# Shaping a Minibinder Against a CTP Pyrophosphohydrolase

A leucine on a β-strand marked the binding site on the target, a CTP pyrophosphohydrolase from Thermaceae. An 80-residue minibinder gathered several side chains around it and paired its own fifth strand with the target's backbone. Every structure and binding outcome here came from computation, not measurement.

Target sequence: MIEFDQNGTRFYYRVAGVAIKEGQVLLCRHPSGSYWVLPGGRVIPREDSKTALRREIREELCLEATIGPLLWVVENFFELNHRIYHELGLYYRMEVPLELSSETFVVLSASIGLEFGWFRLDQLPNLNLQPPFLRQALRNPPTSVEHVVQGEFARKPGSRLV

Starting binder: RSVRIRFRSLNPDADVTNSTVEVINRDGKETEHKATGLGSKREAAVIIPASELRDRPLQVFFKPTDPRAKIEALEVEEID

That leucine was target L108. Below, target residues are labelled as such, and all others belong to the binder. Each mutant was built from and compared with the baseline, the best design up to that point.

## 1. R56E

Loop residue R56 lay against target L108 and S109 and hydrogen-bonded to the latter's backbone. The predicted outcome for R56E was a wash, and the baseline stood. Glutamate kept the packing and bonded instead to the backbone of target A110 and S111, suggesting that a positive charge was unnecessary here.

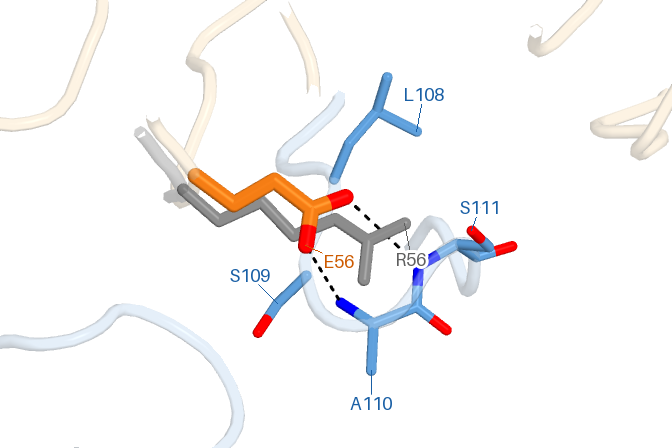
R56E beside target L108, S109, A110 and S111, with the old side chain gray, the new one orange and target residues blue. Throughout, dashed lines are the polar contacts of just the one model drawn; only those that persist from model to model count as bonds in the text.

## 2. L58F+Q59D

In strand 5, L58 met target L108 through both backbone and side chain, while Q59 grazed target L98, V106 and V107. The computed verdict on L58F+Q59D was a loss, and neither was kept. D59 reached target F105. F58 preserved the backbone bond, but it, I5 and R56 stopped packing against target L108. The ring may have disturbed that cluster, although aspartate could also have been responsible.

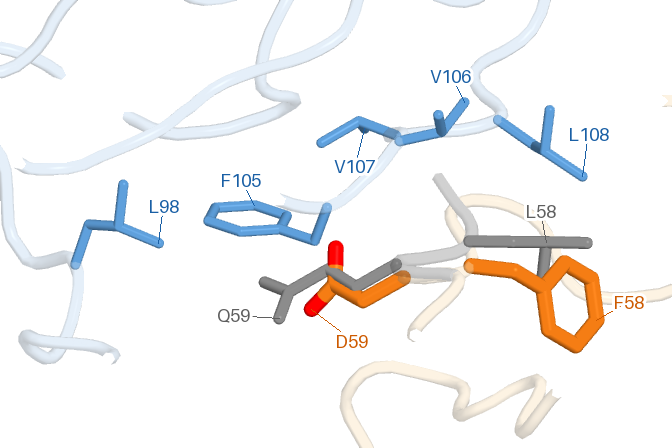
L58F+Q59D with target L98 and F105 through L108.

## 3. I5V+P57A+F61Y+L74I

I5 in strand 1, loop residue P57 and F61 in strand 5 touched target L108, C62 and F105, respectively. L74 in strand 6 skimmed target P31 and S32. Introducing I5V+P57A+F61Y+L74I was predicted to lower binding sharply. No reliable complex emerged, perhaps because several packing residues changed at once.

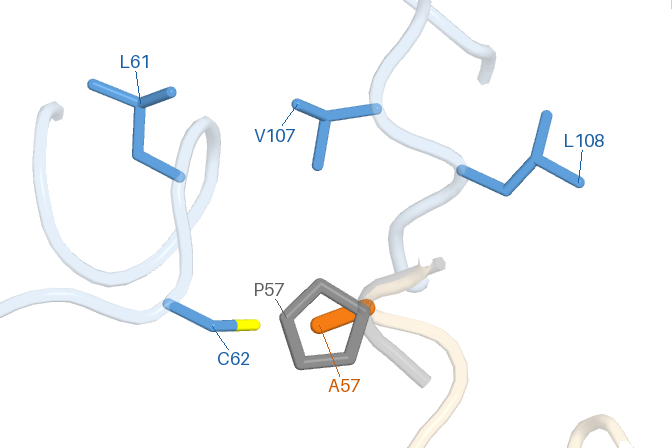
P57A with target L61, C62, V107 and L108.

## 4. L53F+P57L

L53, in the helix, rested on target L108, and P57 on target C62. All told, the L53F+P57L mutant was expected to bind far more weakly, and it could not be placed with confidence. Both mutants lacking P57 fared badly, hinting that its rigid ring shaped the approach to strand 5, but neither isolated it.

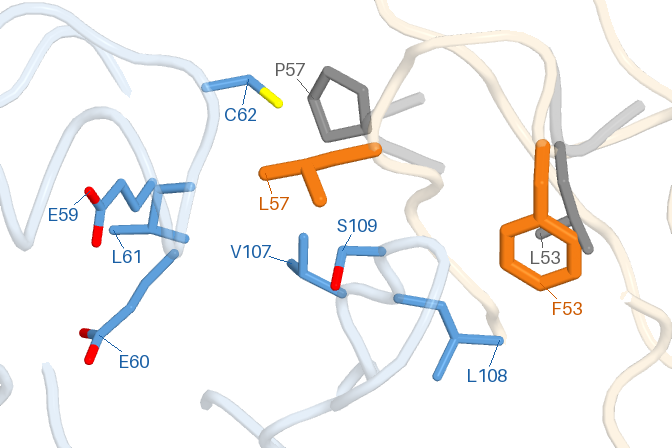
L53F+P57L near target L61, C62 and L108.

## 5. R1M+Q59R+L74E+E75Q

R1 had no lasting contact, Q59 brushed the target strand, and L74 and E75 in strand 6 grazed target P31. Following R1M+Q59R+L74E+E75Q, predicted binding was enhanced, and all four entered the baseline. R59 leaned on target F105, and A73 gained a backbone hydrogen bond to target R29. The other substituted residues stayed peripheral. Arginine's reach plausibly helped, though the credit belonged to the set.

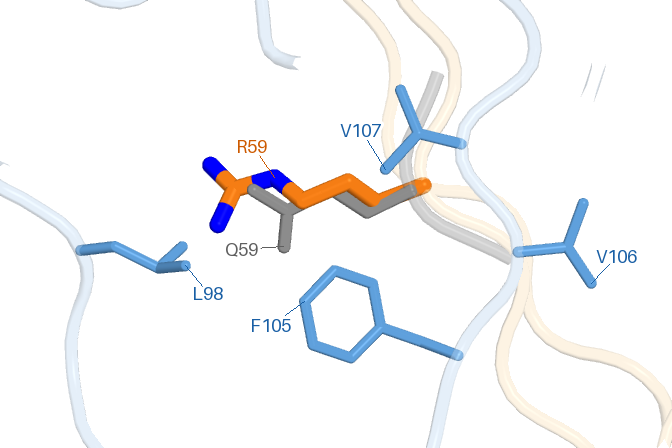
Q59R with target L98, F105, V106 and V107.

## 6. F62M

F62 in strand 5 lay against target V106. With F62M, modelled binding improved, and methionine was carried forward. M62 only brushed target E103, T104, V106 and E115, so the contacts did not explain the gain. A flexible side chain may have let the neighbouring strands settle more comfortably.

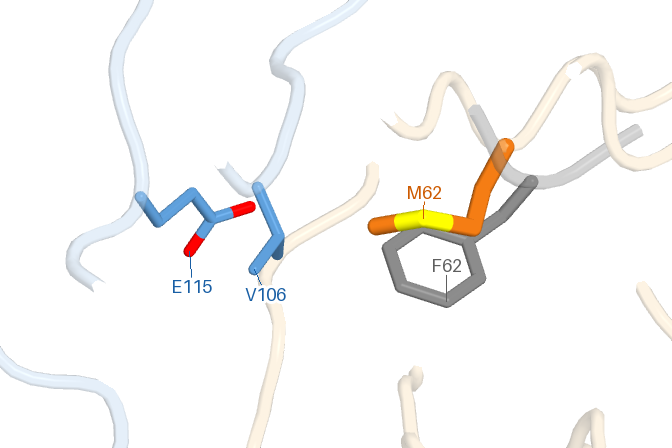
F62M beside target V106 and E115.

## 7. L58V+E74D

L58 paired with and packed against target L108, while E74 skimmed target P31 and S32. Against the baseline, the predicted outcome for L58V+E74D was essentially a tie, and neither was adopted. D74 remained marginal, and V58 kept the backbone bond but lost the packing. That packing thus seemed dispensable, making its loss an insufficient explanation for mutant 2.

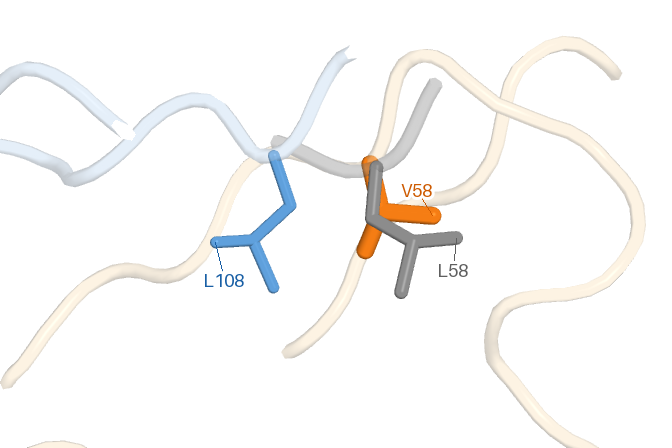
L58V beside target L108.

## 8. R56P+F61L+I71L+E77L

R56 bonded to target S109, and F61 covered target F105. In strand 6, I71 made a backbone hydrogen bond to target T104, and E77 grazed target I112. The computed verdict on R56P+F61L+I71L+E77L was a large loss. L61 retained its predecessor's contact, but P56 and L71 lost their hydrogen bonds, and L77 had no stable partner. Proline, unable to donate a hydrogen bond, may have loosened the loop's hold.

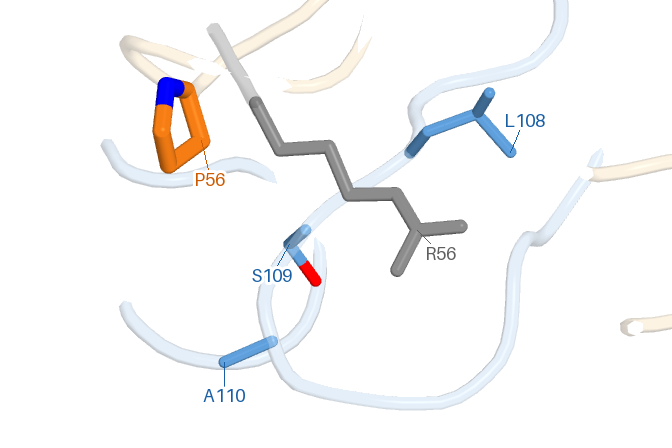
R56P with target L108, S109 and A110.

## 9. R56T+V76Y

R56 engaged target L108 and S109, while V76 in strand 6 rested on target P31 and I112. Introducing R56T+V76Y was predicted to lower binding greatly. T56 packed without hydrogen-bonding. Y76 extended to target V106 and L108, which lost their contacts with I5 and V3, respectively. The large ring may have displaced strand 1, though the missing bond could also have mattered.

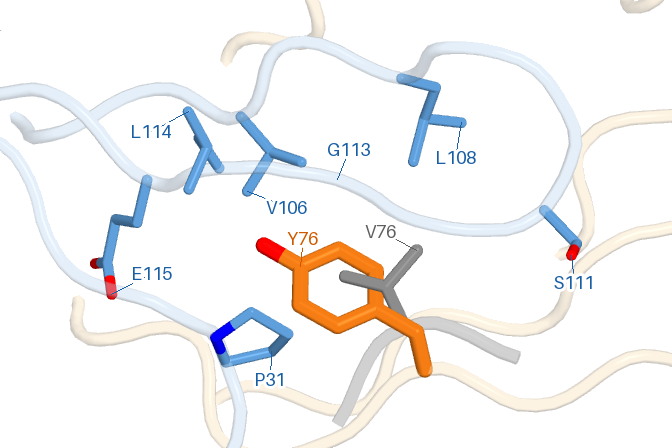
V76Y among target P31, V106, L108 and G113.

## 10. F61I+A73Q

F61 touched target F105. A73 in strand 6 nestled against target P31 and E115, with backbone hydrogen bonds to target R29 and E115. Overall, the F61I+A73Q mutant was expected to bind much more weakly. I61 scarcely reached target F105, and Q73 met target P31 and V106 but lost both bonds. Lost aromatic packing, crowding at position 73, or both could have accounted for this.

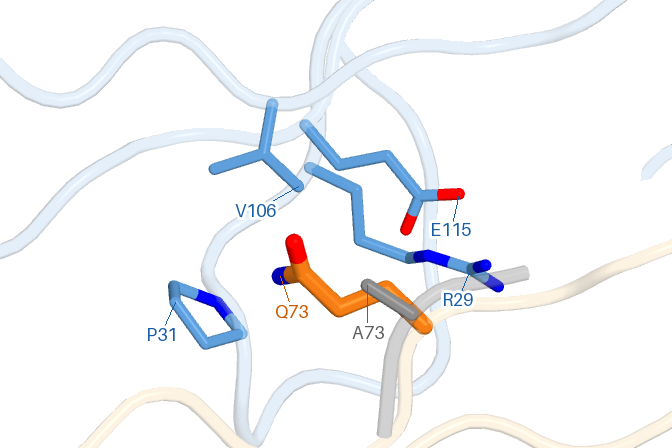
A73Q with target R29, P31, V106 and E115.

## 11. E72G+A73S

E72 in strand 6 formed a salt bridge with target R29 and a hydrogen bond to target W36, next to A73's bonds with target R29 and E115. Following E72G+A73S, predicted binding was greatly reduced. G72 offered only a backbone bond to target R29, which S73 hardly touched, and E74 came close to the like-charged target E115. A complementary polar network had apparently given way to repulsion.

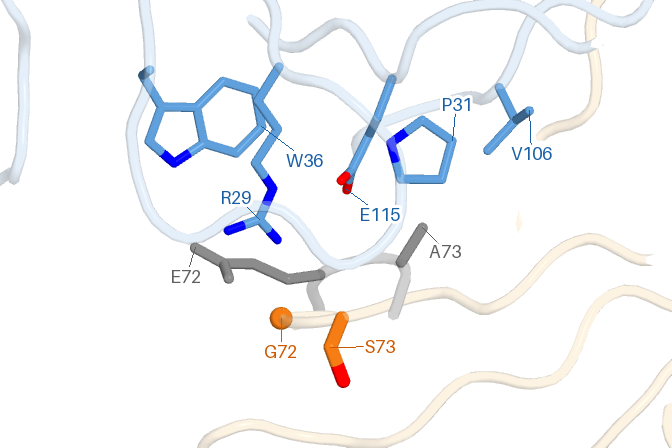
E72G+A73S with target R29, P31, W36 and E115.

## 12. K63R+E72F+V76A+E77D

K63 in strand 5 touched target E103, and E72 held target R29 and W36. V76 rested on target P31 and I112, with E77 grazing the latter. With K63R+E72F+V76A+E77D, modelled binding suffered. R63 gained a salt bridge to target E103, and F72 lay against target W36, T104, E115 and F119, while A76 and D77 made only glancing contact. The additions seemingly failed to repay the loss of glutamate's bonds and valine's packing.

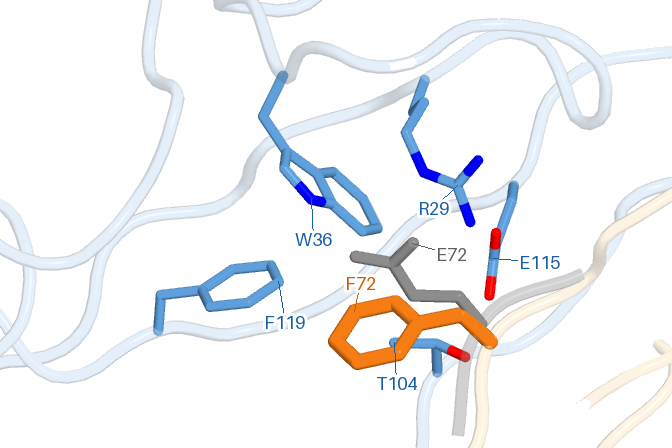
E72F among target R29, W36, T104, E115 and F119.

## 13. T20I+R59W

T20 in strand 2 had no persistent target contact, and R59 lay on target F105. Relative to the baseline, the predicted outcome for T20I+R59W was a gain, and both were retained. W59 spread across target C62, F105 and V107 and hydrogen-bonded to the backbone of target L61. Its indole, a broad nonpolar face with an NH donor, probably suited this patch. I20 stayed off the interface, though an indirect contribution remained possible.

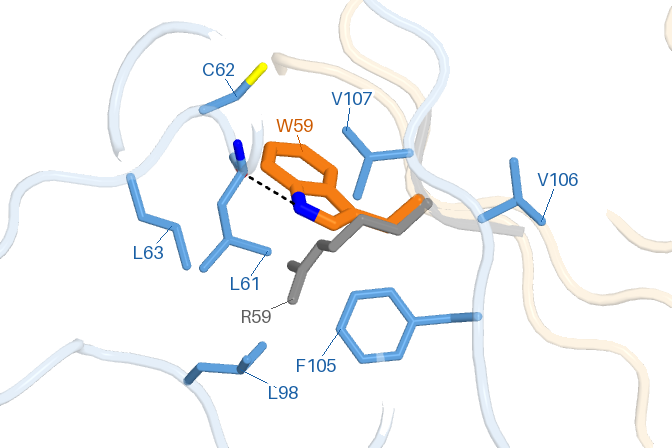
R59W with target L61, C62, F105 and V107.

## 14. L53W+M62K+I71T+E74F

L53, M62 and E74 lightly touched the target near its L108, V106 and P31, respectively, and I71 bonded to target T104. The computed verdict on L53W+M62K+I71T+E74F was a heavy loss. Without a trustworthy bound arrangement, the cause stayed unclear. Added bulk, or a charge near nonpolar surface, might have disrupted the fit.

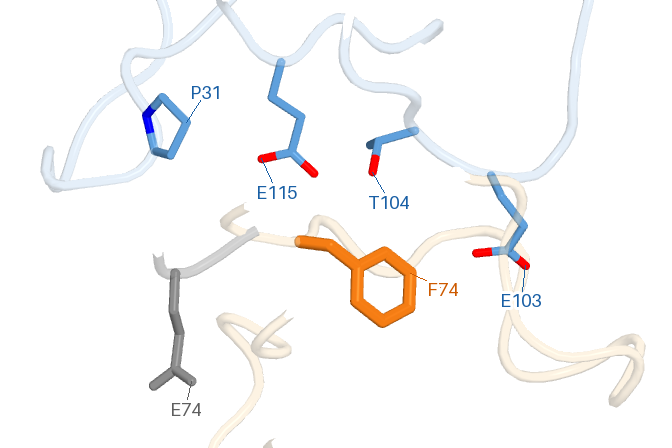
E74F, laid onto the earlier design's pose, with target P31, E103, T104 and E115.

## 15. E72D+Q75R

E72 bridged target R29 and W36, while Q75 skimmed target P31. Introducing E72D+Q75R was predicted to weaken binding markedly. R75 remained peripheral. D72 kept the salt bridge but lost target W36 and approached the negative target E115, and W59 lost its hydrogen bond. Glutamate's length therefore seemed to matter along with its charge.

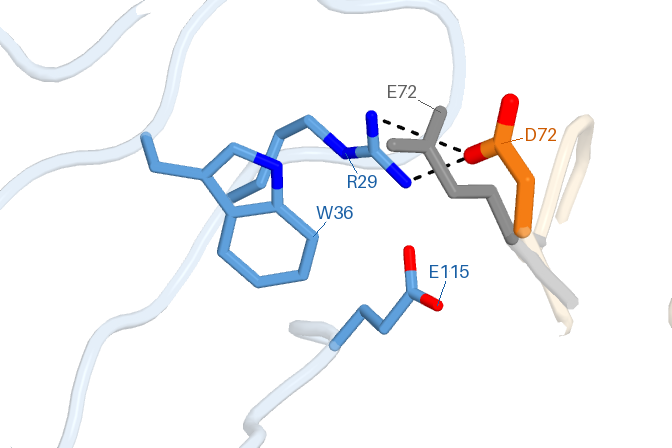
E72D with target R29, W36 and E115.

## 16. V60L+A73H

V60 in strand 5 paired with target V106 and packed against it and target L108. A73 fitted against target R29, P31 and E115. All told, the V60L+A73H mutant was expected to bind far more weakly. L60 kept the backbone bond but not the packing with target V106. H73 bonded to target T104 and E115 but left target R29 and P31, and E72 lost its bond to target W36. The larger residues probably made new contacts at the expense of better ones.

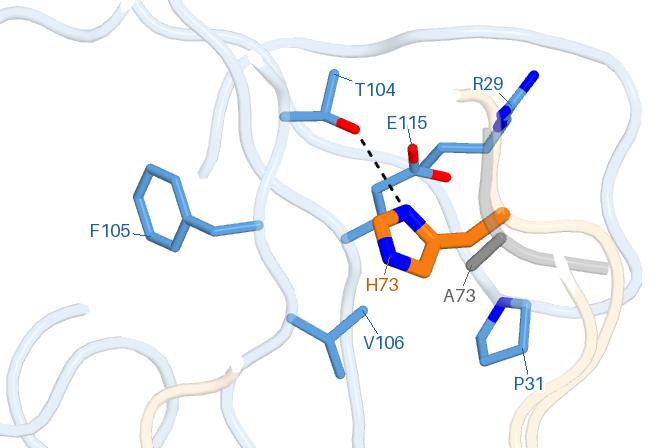
A73H among target R29, P31, T104, V106 and E115.

## 17. L58E

L58 still paired with and rested on target L108. Following L58E, predicted binding was severely reduced, and no dependable complex was obtained. Since valine had been tolerated, the likely problem was the cost of placing a carboxylate in nonpolar surroundings.

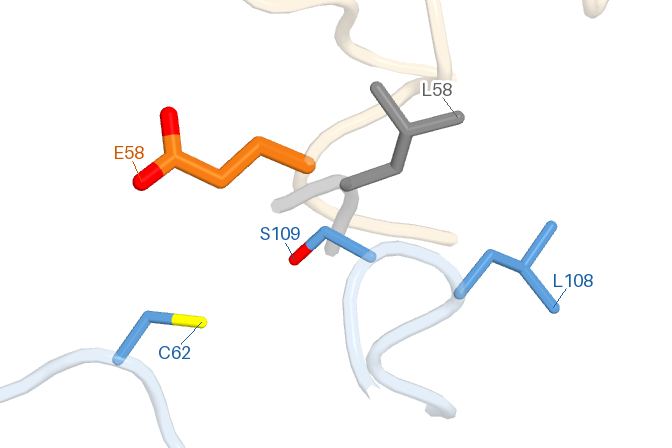
L58E with target C62, L108 and S109.

## The resulting design

Mutant 13 was the best overall, with far better predicted binding than the start and a confidently modelled interface. It carried R1M+T20I+Q59W+F62M+L74E+E75Q.

Final binder: MSVRIRFRSLNPDADVTNSIVEVINRDGKETEHKATGLGSKREAAVIIPASELRDRPLWVFMKPTDPRAKIEAEQVEEID

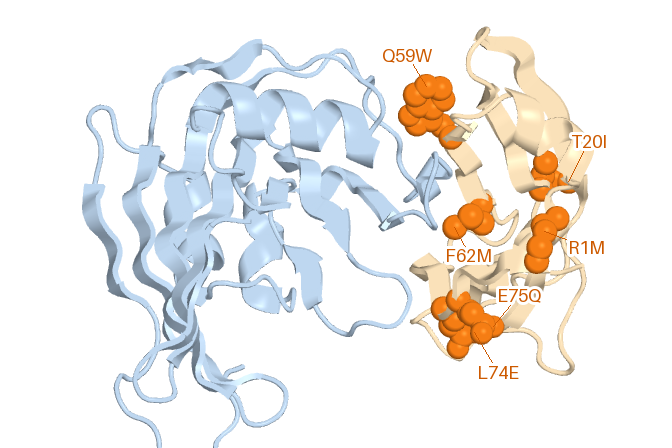
The final complex, with the target pale blue, the binder pale orange and side chains that differ from the start as orange spheres.

The predictions favored backbone pairing of positions 58 and 60 with target L108 and V106, surrounded by nonpolar packing from V3, I5, P57, V60 and F61. Leucine or valine suited position 58, tryptophan was the best residue tried at 59, and methionine surpassed phenylalanine at 62. Position 56 accepted arginine or glutamate, each hydrogen-bonding to the target loop. Along strand 6, the favored arrangement was a backbone bond from I71, a glutamate at 72 spanning target R29 and W36, and compact A73 and V76 against target P31.

The predictions argued most directly against a negative charge at 58. On the less certain evidence of combined substitutions, they also discouraged replacing P57, F61 or E72, losing the hydrogen bond at 56, and adding bulk at 73 or 76.